Side-chain changes in an antibody Fv modelled against elongation factor 1-beta

The starting design was an antibody Fv modelled across a helix and the adjoining strands and loops of elongation factor 1-beta from a TACK group archaeon.

Starting design: VH: QVQLVQSGAEVKKPGASVKVSCKAFGYNFLYYKIHWVRQAPGQGLEWVGWIIPLLGVTRYAQKFQGRVTMTRDTSISTAYMELSRLRSDDTAVYYCARERKKKYGGLDSWGQGTMVTVSS VL: DIQMTQSPSSVSASVGDRVTIACQASQYIEPGLNWYQQRPGKAPQLLIYAADILESGVPSRFSGSGSGTDFTLTINSLQPEDFATYYCQQSFSNLLTFGGGTKLEIK

Target: MSKVAVLLRVLPDDAETKPEELYKKIAAALPEKYQVAQYQAEPIAFGLEALRMVILMPEETEGGTEELETIIQSVQGVSQVDVLNVTRFSG

Modelled complex:
């Protein structure tokens, strides 16, 4: 099964929401075909941190990343979702 | 081309409810937030809330919590806004608008507006 | 909530003039600031998104600028069709908020 790695940047809608809390909510909302490979905090400004995530998904997913983005946008505490990169996963 | 078509004008009495529809054309309805924005006569724009059609998830402005319900019917690409316990100061034009998928992309398509008049 | 303060509330200008409209947010929102034009009796139309990107079909006499909390819409060489009300709106948060509007009137 061919997979791609999707690098995402997720902004919280509240500066008090920590990236780990946001990650846990996102991970709980994702269908099994979307697997979180890693995540990390990214400082932005004025105490606000973004969540960077690498998500593995099937290469043949219809519509590309649109469903993934929409599911993450639906998670409580998520403000913005930005797809930064999509690469083939070899490992 | 993207188009949002709203239901017609409504006249209501205080205490009643109104349900406005917004039918989407020309794009995949499931993947774009639909916002509701109102404008009282001679006043500015006021955000009411949004819905994400894929999962039916909503967010409402605090002012409208408990009085507004946003829903959708994905089979006909239509979003709805219902406002209950109407007051005279709910008299406004109610717009639906699509949020562009791009980050920080704004409300790039608007419906024609639905006038809701609340009078005794 | 992120409050948006828009100034001036109204401005009178002549065709050919340059007009500047300001918008200030109560917190950092860069680049999540949009500008809309609303002609009387019409729905608003998106002019500028992400602070400085022109929406397709918008004339180049419109421009946006700013950073952090302070943003500006500039209209160079006003045309008769530019007399309308202009709104800023932040989209940094899931809870959208609009500025109070600026009515641009013919002098």
């Amino acid at each position: 099964m061919s997979k791609v790695a999707v690098l995402l940047r997720v902004l919280p809608d509240d500066a008090e929401t920590k990236p780990e809390e946001l990650y846990k909510k996102i991970a709980a909302a994702l269908p099994e075909k979307y697997q979180v490979a890693q995540y990390q905090a990214e400082p932005i400004a004025f105490g606000l941190e973004a969540l960077r995530m690498v998500i593995l998904m099937p290469e043949e997913t219809e519509g590309g990343t649109e469903e993934l983005e929409t599911i993450i946008q639906s998670v409580q505490g998520v403000s913005q979702v930005d797809v930064l990169n999509v690469t083939r996963f070899s490992g | 081309q993207v188009q949002l078509v709203q239901s017609g004008a409504e006249v209501k009495k205080p205490g009643a409810s109104v349900k406005v529809s917004c039918k989407a054309f020309g794009y995949n309805f499931l993947y774009y937030k639909i916002h509701w924005v109102r404008q009282a006569p001679g006043q500015g724009l006021e955000w009411v809330g949004w819905i994400i059609p894929l999962l039916g998830v909503t967010r409402y402005a605090q002012k409208f919590q408990g009085r507004v319900t946003m829903t959708r019917d994905t089979s006909i690409s239509t979003a709805y806004m219902e406002l209950s316990r109407l007051r005279s100061d709910d008299t406004a034009v109610y717009y639906c608008a699509r949020e562009r998928k791009k980050k920080y992309g704004g409300l790039d398509s608007w419906g024609q507006g639905t006038m809701v008049t609340v009078s005794s | 909530d992120i409050q948006m303060t828009q100034s001036p509330s109204s401005v009178s200008a002549s065709v050919g003039d340059r007009v500047t409209i300001a918008c200030q947010a109560s917190q950092y929102i860069e680049p999540g600031l949009n500008w809309y034009q609303q002609r009387p009796g019409k729905a608003p139309q998106l002019l500028i998104y992400a602070a400085d990107i022109l929406e397709s079909g918008v004339p180049s006499r419109f421009s946006g600028s700013g950073s952090g909390t302070d943003f500006t819409l500039t209209i160079n060489s006003l045309q008769p069709e530019d007399f309308a009300t202009y709104y800023c709106q932040q989209s940094f948060s899931n809870l959208l908020t609009f500025g109070g509007g600026t009515k641009l009137e013919i002098k």

Binder residues carry the prefix H: (heavy chain) or L: (light chain), and target residues have none. Numbering is sequential along each chain. All structures and effects on binding came from a predictive model's assessment of the interface, not from measurement.

On the helix, H:Y31 lay against E66, E67 and T70, while H:I52, H:L54 and H:V57 together covered T70, Q73 and S74, and H:K101 hydrogen-bonded to T70 and Q73. H:R59 and H:K103 formed salt bridges with D13 and D82, respectively, and H:Y104 rested on Q80. The light chain's CDR3 ran alongside V78 to Q80 and reached D13 and L48, and L:Y28 sat against A45 and F46.

1. The first change, L:S93->R, replaced a CDR3 serine that only grazed D13 and S79. Computed binding went up, and the variant became the current lead. The arginine lay against D13 and hydrogen-bonded to its backbone. Its length probably let it reach this acidic loop, where a positive charge would also be welcome.

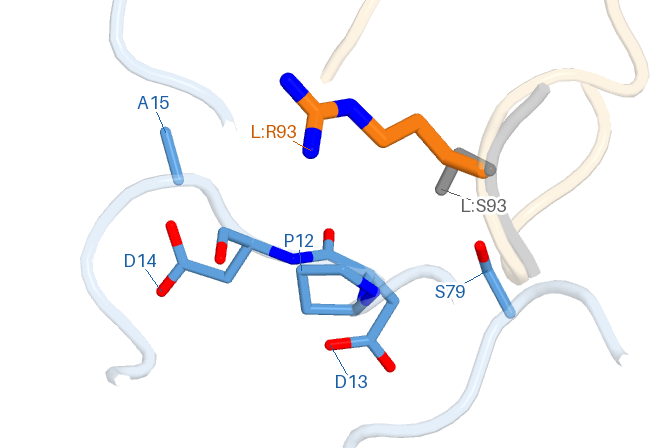
L:S93->R near D13, D14 and S79, with the old side chain in gray, the new one in orange and target residues in blue. The close-ups each come from a single predicted structure, whose polar contacts are dashed; the discussion ignores those that don't recur across predictions.

2. H:K103->R exchanged a CDR3 lysine that formed a salt bridge with D82, close to the like-charged R9. The change was computed to be favorable and was kept. Arginine preserved both the packing and the salt bridge with D82, and its flat guanidinium group may have paired better with the carboxylate.

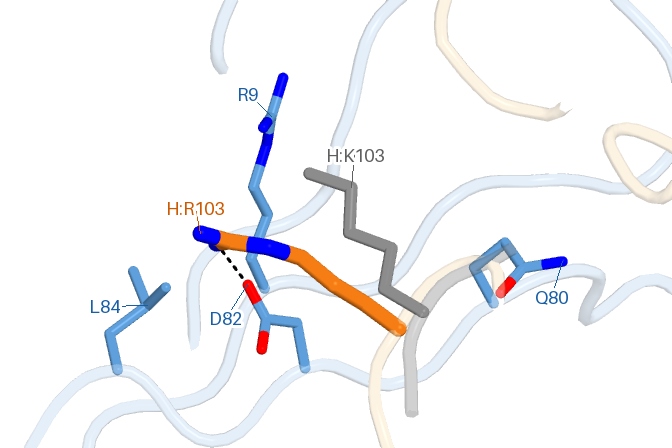
H:K103->R with R9, Q80, D82 and L84.

3. In the heavy chain's CDR2, H:R59->H replaced the salt-bridge partner of D13. Computed binding fell sharply, so the arginine stayed. Histidine scarcely reached D13, and hydrogen bonds to Q73 and Q80 disappeared elsewhere, although L:N94 gained one to D13. A shorter, mostly neutral side chain presumably could not stand in for the charge pair.

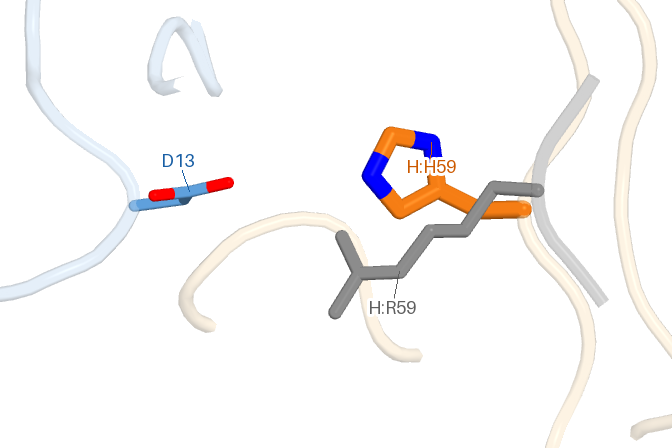
H:R59->H beside D13.

4. H:I52->Y put an aromatic ring at the CDR2 position that rested on Q73 and S74. This was computed to be strongly unfavorable and was discarded. The model could not place the variant reliably, leaving no new contacts to interpret. Tyrosine may have been too bulky for the space against the helix.

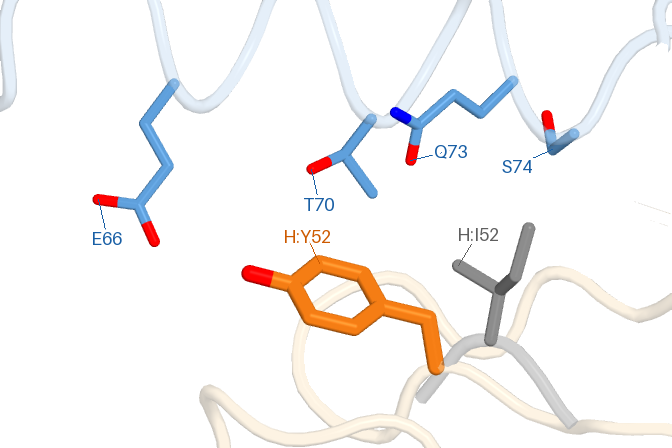
H:I52->Y with E66, T70, Q73 and S74.

5. L:P31->K changed a CDR1 proline that had no lasting contact with the target. Computed binding rose, and the lysine joined the current lead. It made no lasting contact either, but the neighboring L:E30 gained a salt bridge with R9, and L:N94 a hydrogen bond to D13. The effect seemed indirect, perhaps because removing proline let the loop settle differently.

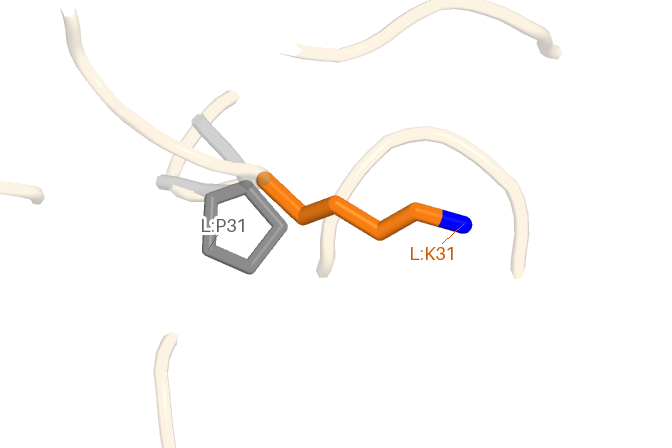
L:P31->K, with no target residue near enough to be drawn.

6. L:E30->Y replaced the glutamate now paired with R9. A large drop in computed binding followed, and the glutamate was retained. Tyrosine lay against I44 and A45 and hydrogen-bonded to the A45 backbone, but the salt bridge was gone, as were heavy-chain hydrogen bonds to E66, T70 and Q73. The new packing apparently did not repay those losses.

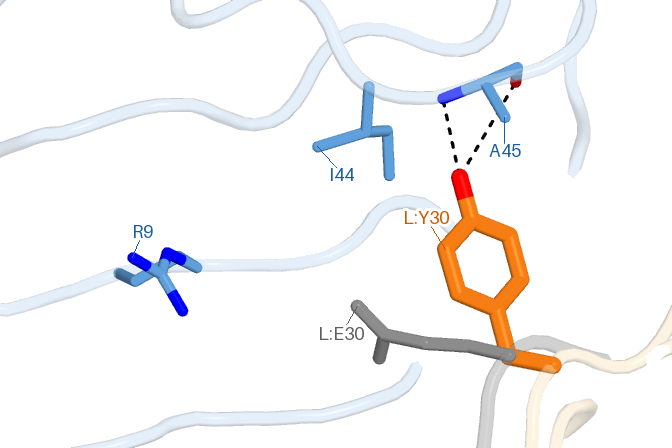
L:E30->Y with R9, I44 and A45.

7. This step combined H:L55->N, at a CDR2 leucine that brushed S74, with L:S91->Q, at a CDR3 serine whose backbone hydrogen-bonded to Q80. The pair was computed to be favorable, and both changes were carried forward. H:N55 formed a hydrogen bond to S74, while L:Q91 kept the backbone bond. An amide is a natural partner for a serine hydroxyl, but neither change was tested alone, so the gain could not be assigned.

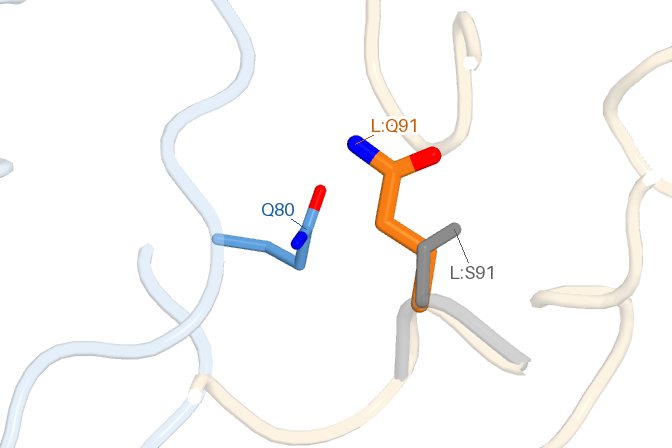
L:S91->Q beside Q80.

8. H:Y31->T shortened a CDR1 residue that covered E66, E67 and T70 and bonded to T70 through its backbone. Computed binding went down, and the current lead stood. Threonine kept the T70 contacts and hydrogen-bonded to E66, but no longer covered E66 or E67. H:K101 also traded its contact with E69 and its bond to T70 for a salt bridge with E66. The ring's broad surface probably mattered more than the added polar contacts.

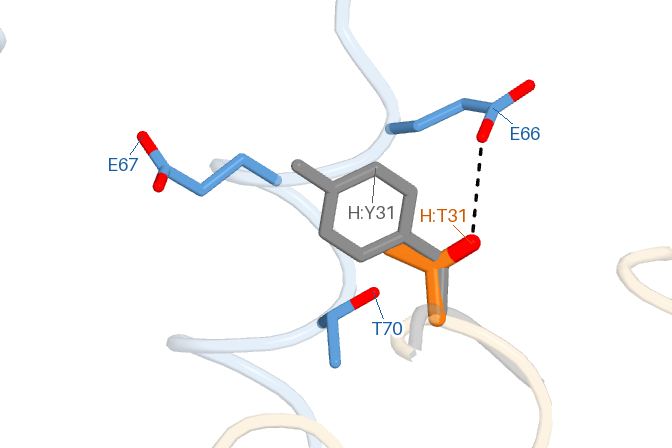
H:Y31->T with E66, E67 and T70.

9. H:N55->Y replaced the asparagine bonded to S74. Computed binding was essentially unchanged, and asparagine stayed. Tyrosine rested on I71 instead. Elsewhere, H:Y104 left Q80 for a hydrogen bond to R9, and H:I52 lost contact with S74, among other shifts. Gains and losses appeared to cancel, suggesting that the bond to S74 was replaceable.

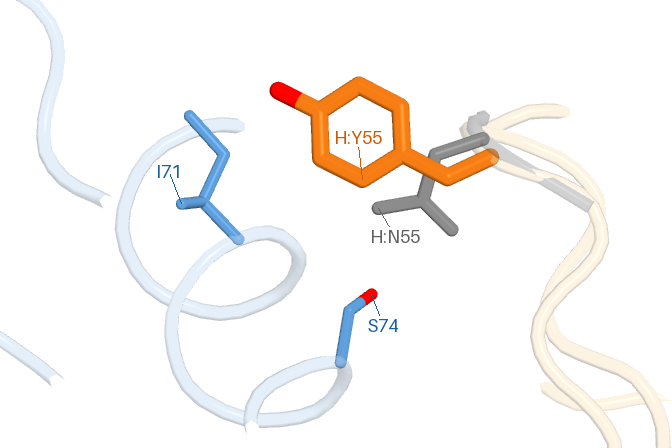
H:N55->Y with I71 and S74.

10. H:L54->R introduced a charge where a CDR2 leucine lay against T70. The result was far lower computed binding, and the change was dropped. Arginine still touched T70, but H:Y31 lost its hold on E67 and T70, while H:K33 reached Q73 and H:K101 paired with E66. The long, charged side chain probably disturbed how CDR1 sat on the helix.

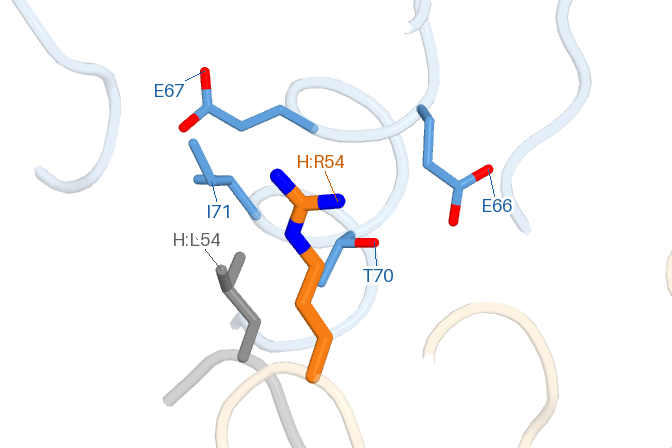
H:L54->R with E66, E67, T70 and I71.

11. H:Y32->N replaced a CDR1 tyrosine that hydrogen-bonded to E66. Computed binding stayed about level, and the change was not adopted. Asparagine made no persistent contact, and the H:Y31 backbone bond to T70 and the H:K101 contact with E66 also lapsed. These interactions seemed to contribute little by themselves.

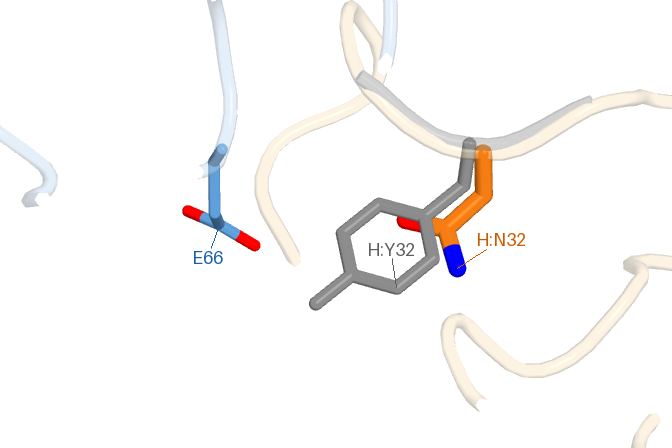
H:Y32->N beside E66.

12. H:Y104->N and L:Q91->Y were made together around Q80, which the former residue lay against and the latter bonded to through its backbone. The combination was computed to be highly unfavorable, and neither change was kept. H:N104 hydrogen-bonded to Q80, but L:Y91 had no stable contact, and the backbone bonds from L:F92 to S79 and from L:N94 to D13 were lost. The light chain's CDR3 may have been displaced, though either change could have been responsible.

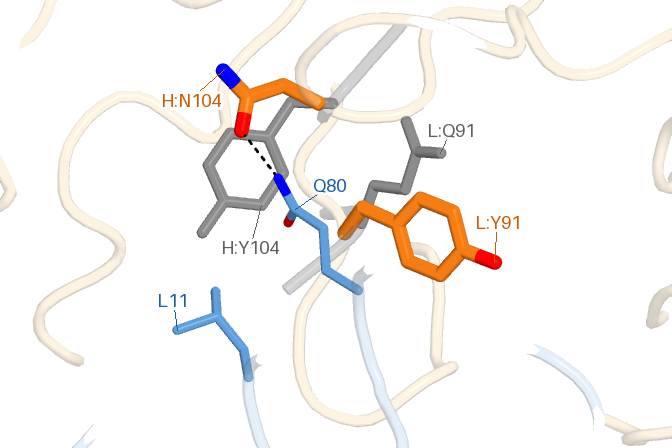
H:Y104->N and L:Q91->Y with L11 and Q80.

13. H:I52->E was paired with H:K101->V. The isoleucine had covered Q73 and S74, while the CDR3 lysine had stretched along E66 and E69 and bonded to T70 and Q73. Computed binding went down steeply, and the current lead was retained. No dependable arrangement of the complex emerged. Placing a charge at a packing site and removing the lysine's polar reach were both plausible causes, but could not be separated.

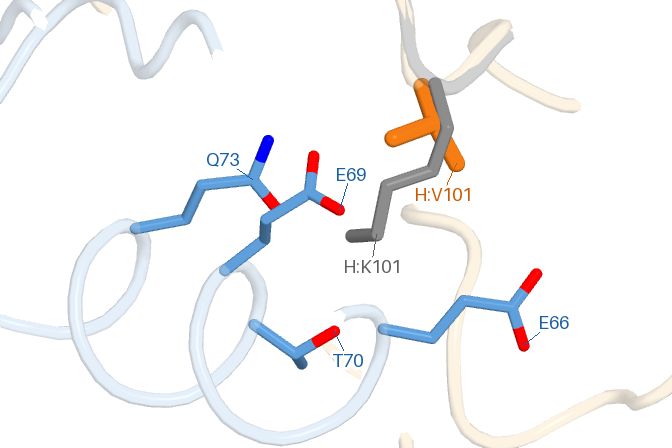
H:K101->V laid onto the earlier design's pose, with E66, E69, T70 and Q73.

14. H:L30->P, at a CDR1 leucine in marginal contact with T70, accompanied H:I52->L, at the isoleucine over Q73 and S74. Together they lowered computed binding greatly and were set aside. Proline made no consistent contact, and H:L52 lay on T70 instead. Helix contacts from H:Y31, H:Y32 and H:K101 were lost. Either proline's backbone constraint or leucine's different branching might have unseated the loops.

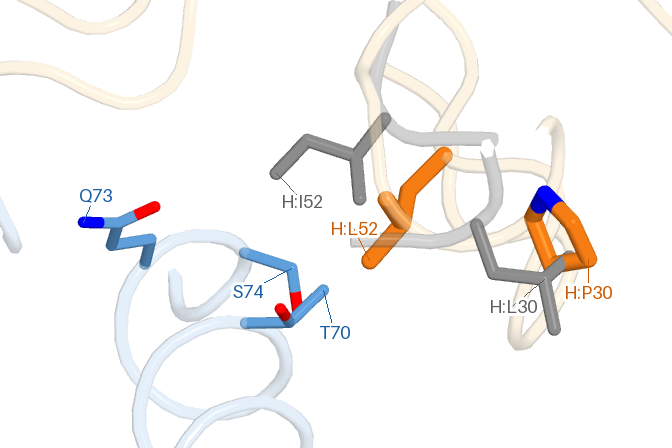
H:I52->L and H:L30->P with T70, Q73 and S74.

15. L:R93->S restored the original serine in place of the arginine that lay against D13 and bonded to its backbone. The reversal was computed to be unfavorable, so arginine remained. Serine only skimmed D13, and L:N94 lost its packing and backbone bond there. This agreed with step 1 and suggested that arginine also steadied its neighbor.

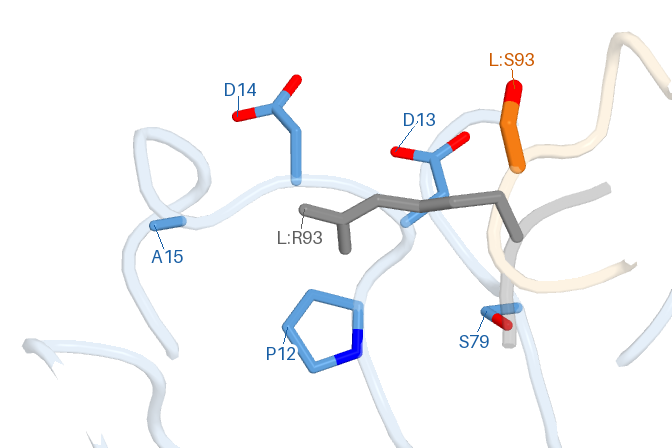
L:R93->S with P12, D13, D14, A15 and S79.

16. H:L54->N substituted a polar residue of similar size for the leucine on T70. Computed binding dropped by a wide margin, and leucine was kept. Asparagine still met T70, but H:Y31 lost E67 and its backbone bond to T70, and H:Y32 its bond to E66. Taken with step 10, this suggested that a nonpolar side chain here helped to seat CDR1.

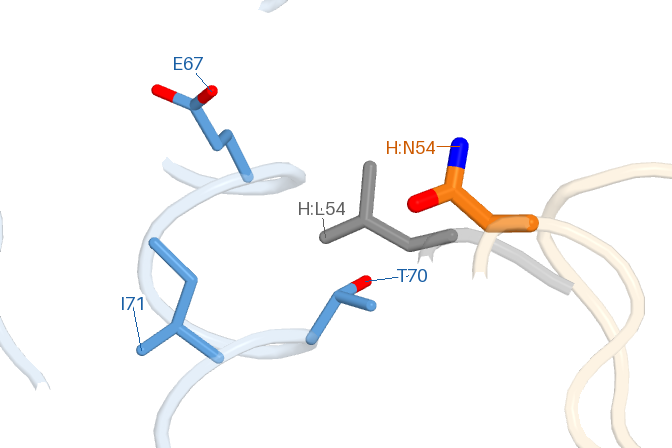
H:L54->N with E67, T70 and I71.

17. H:I52->Y was made again, now in the updated current lead, where isoleucine still covered Q73 and S74. It was once more computed to be very unfavorable and was rejected. Tyrosine lay against T70 and Q73 and hydrogen-bonded to Q73, but it left S74, and H:Y31, H:Y32 and H:K101 lost helix contacts. The larger ring probably fitted only by shifting the surrounding loops.

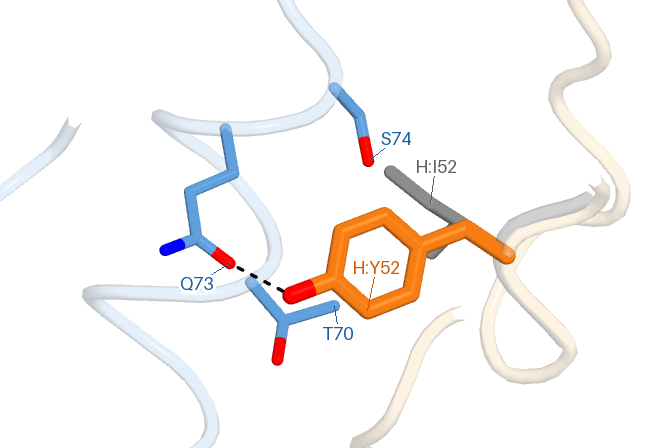
H:I52->Y with T70, Q73 and S74.

18. L:R93->M put a long, uncharged side chain in place of the arginine that touched D13 and bonded to its backbone. Computed binding went down, and the change was not taken up. Methionine kept the packing but not the hydrogen bond. Since serine had also fared worse, arginine's advantage probably lay in combining reach with a charged, hydrogen-donating tip.

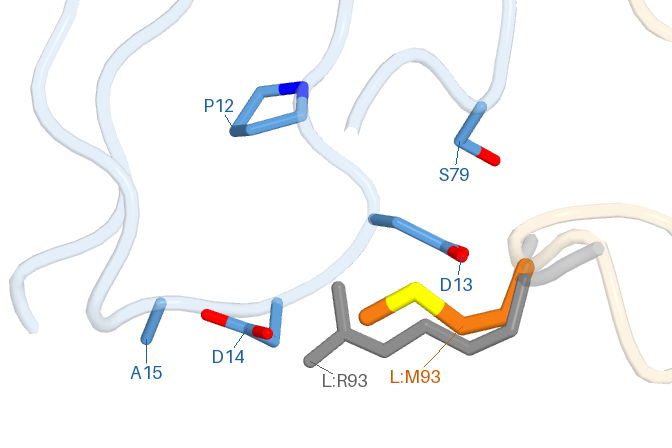
L:R93->M with P12, D13, D14, A15 and S79.

The best design was the one reached at step 7, carrying L:S93->R, H:K103->R, L:P31->K, H:L55->N and L:S91->Q. Its computed binding was far above that of the starting design, and its interface was predicted with confidence.

Final design: VH: QVQLVQSGAEVKKPGASVKVSCKAFGYNFLYYKIHWVRQAPGQGLEWVGWIIPLNGVTRYAQKFQGRVTMTRDTSISTAYMELSRLRSDDTAVYYCARERKKRYGGLDSWGQGTMVTVSS VL: DIQMTQSPSSVSASVGDRVTIACQASQYIEKGLNWYQQRPGKAPQLLIYAADILESGVPSRFSGSGSGTDFTLTINSLQPEDFATYYCQQQFRNLLTFGGGTKLEIK

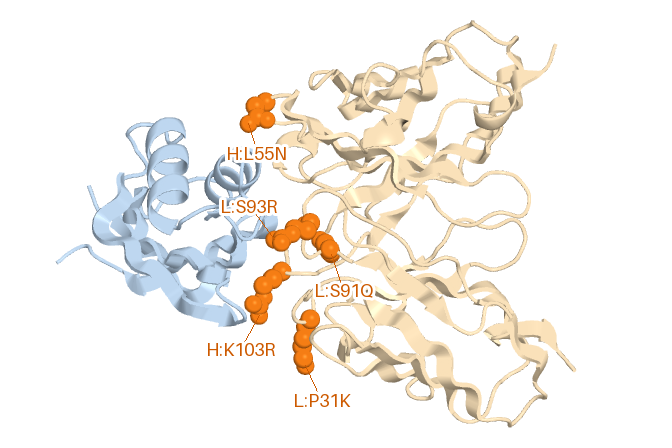
The whole final complex, with the target in pale blue, the binder in pale orange and the side chains that differ from the start as orange spheres.

Against this target, the predictions favored complementary charges at the loop and strands: arginines at H:59 and L:93 for D13, arginine over lysine at H:103 for D82, and glutamate at L:30 for R9. Lysine was preferred to proline at L:31, apparently indirectly. The favored arrangement also kept the light chain's CDR3 backbone bonded to S79 and Q80, with H:Y104 resting on Q80.

Along the helix from E66 to S74, the predictions favored close shape matching, with a broad aromatic ring at H:31, isoleucine at H:52 and leucine at H:54. H:K101 supplied hydrogen bonds there, although it was never changed alone. H:32 and H:55 were more permissive, each accepting tyrosine or asparagine. The changes to avoid were extra bulk at H:52, polar or charged residues at H:54, a small residue at H:31, and removal of the charged partners of D13 and R9. A new local contact often came with lower computed binding when established contacts were lost alongside it.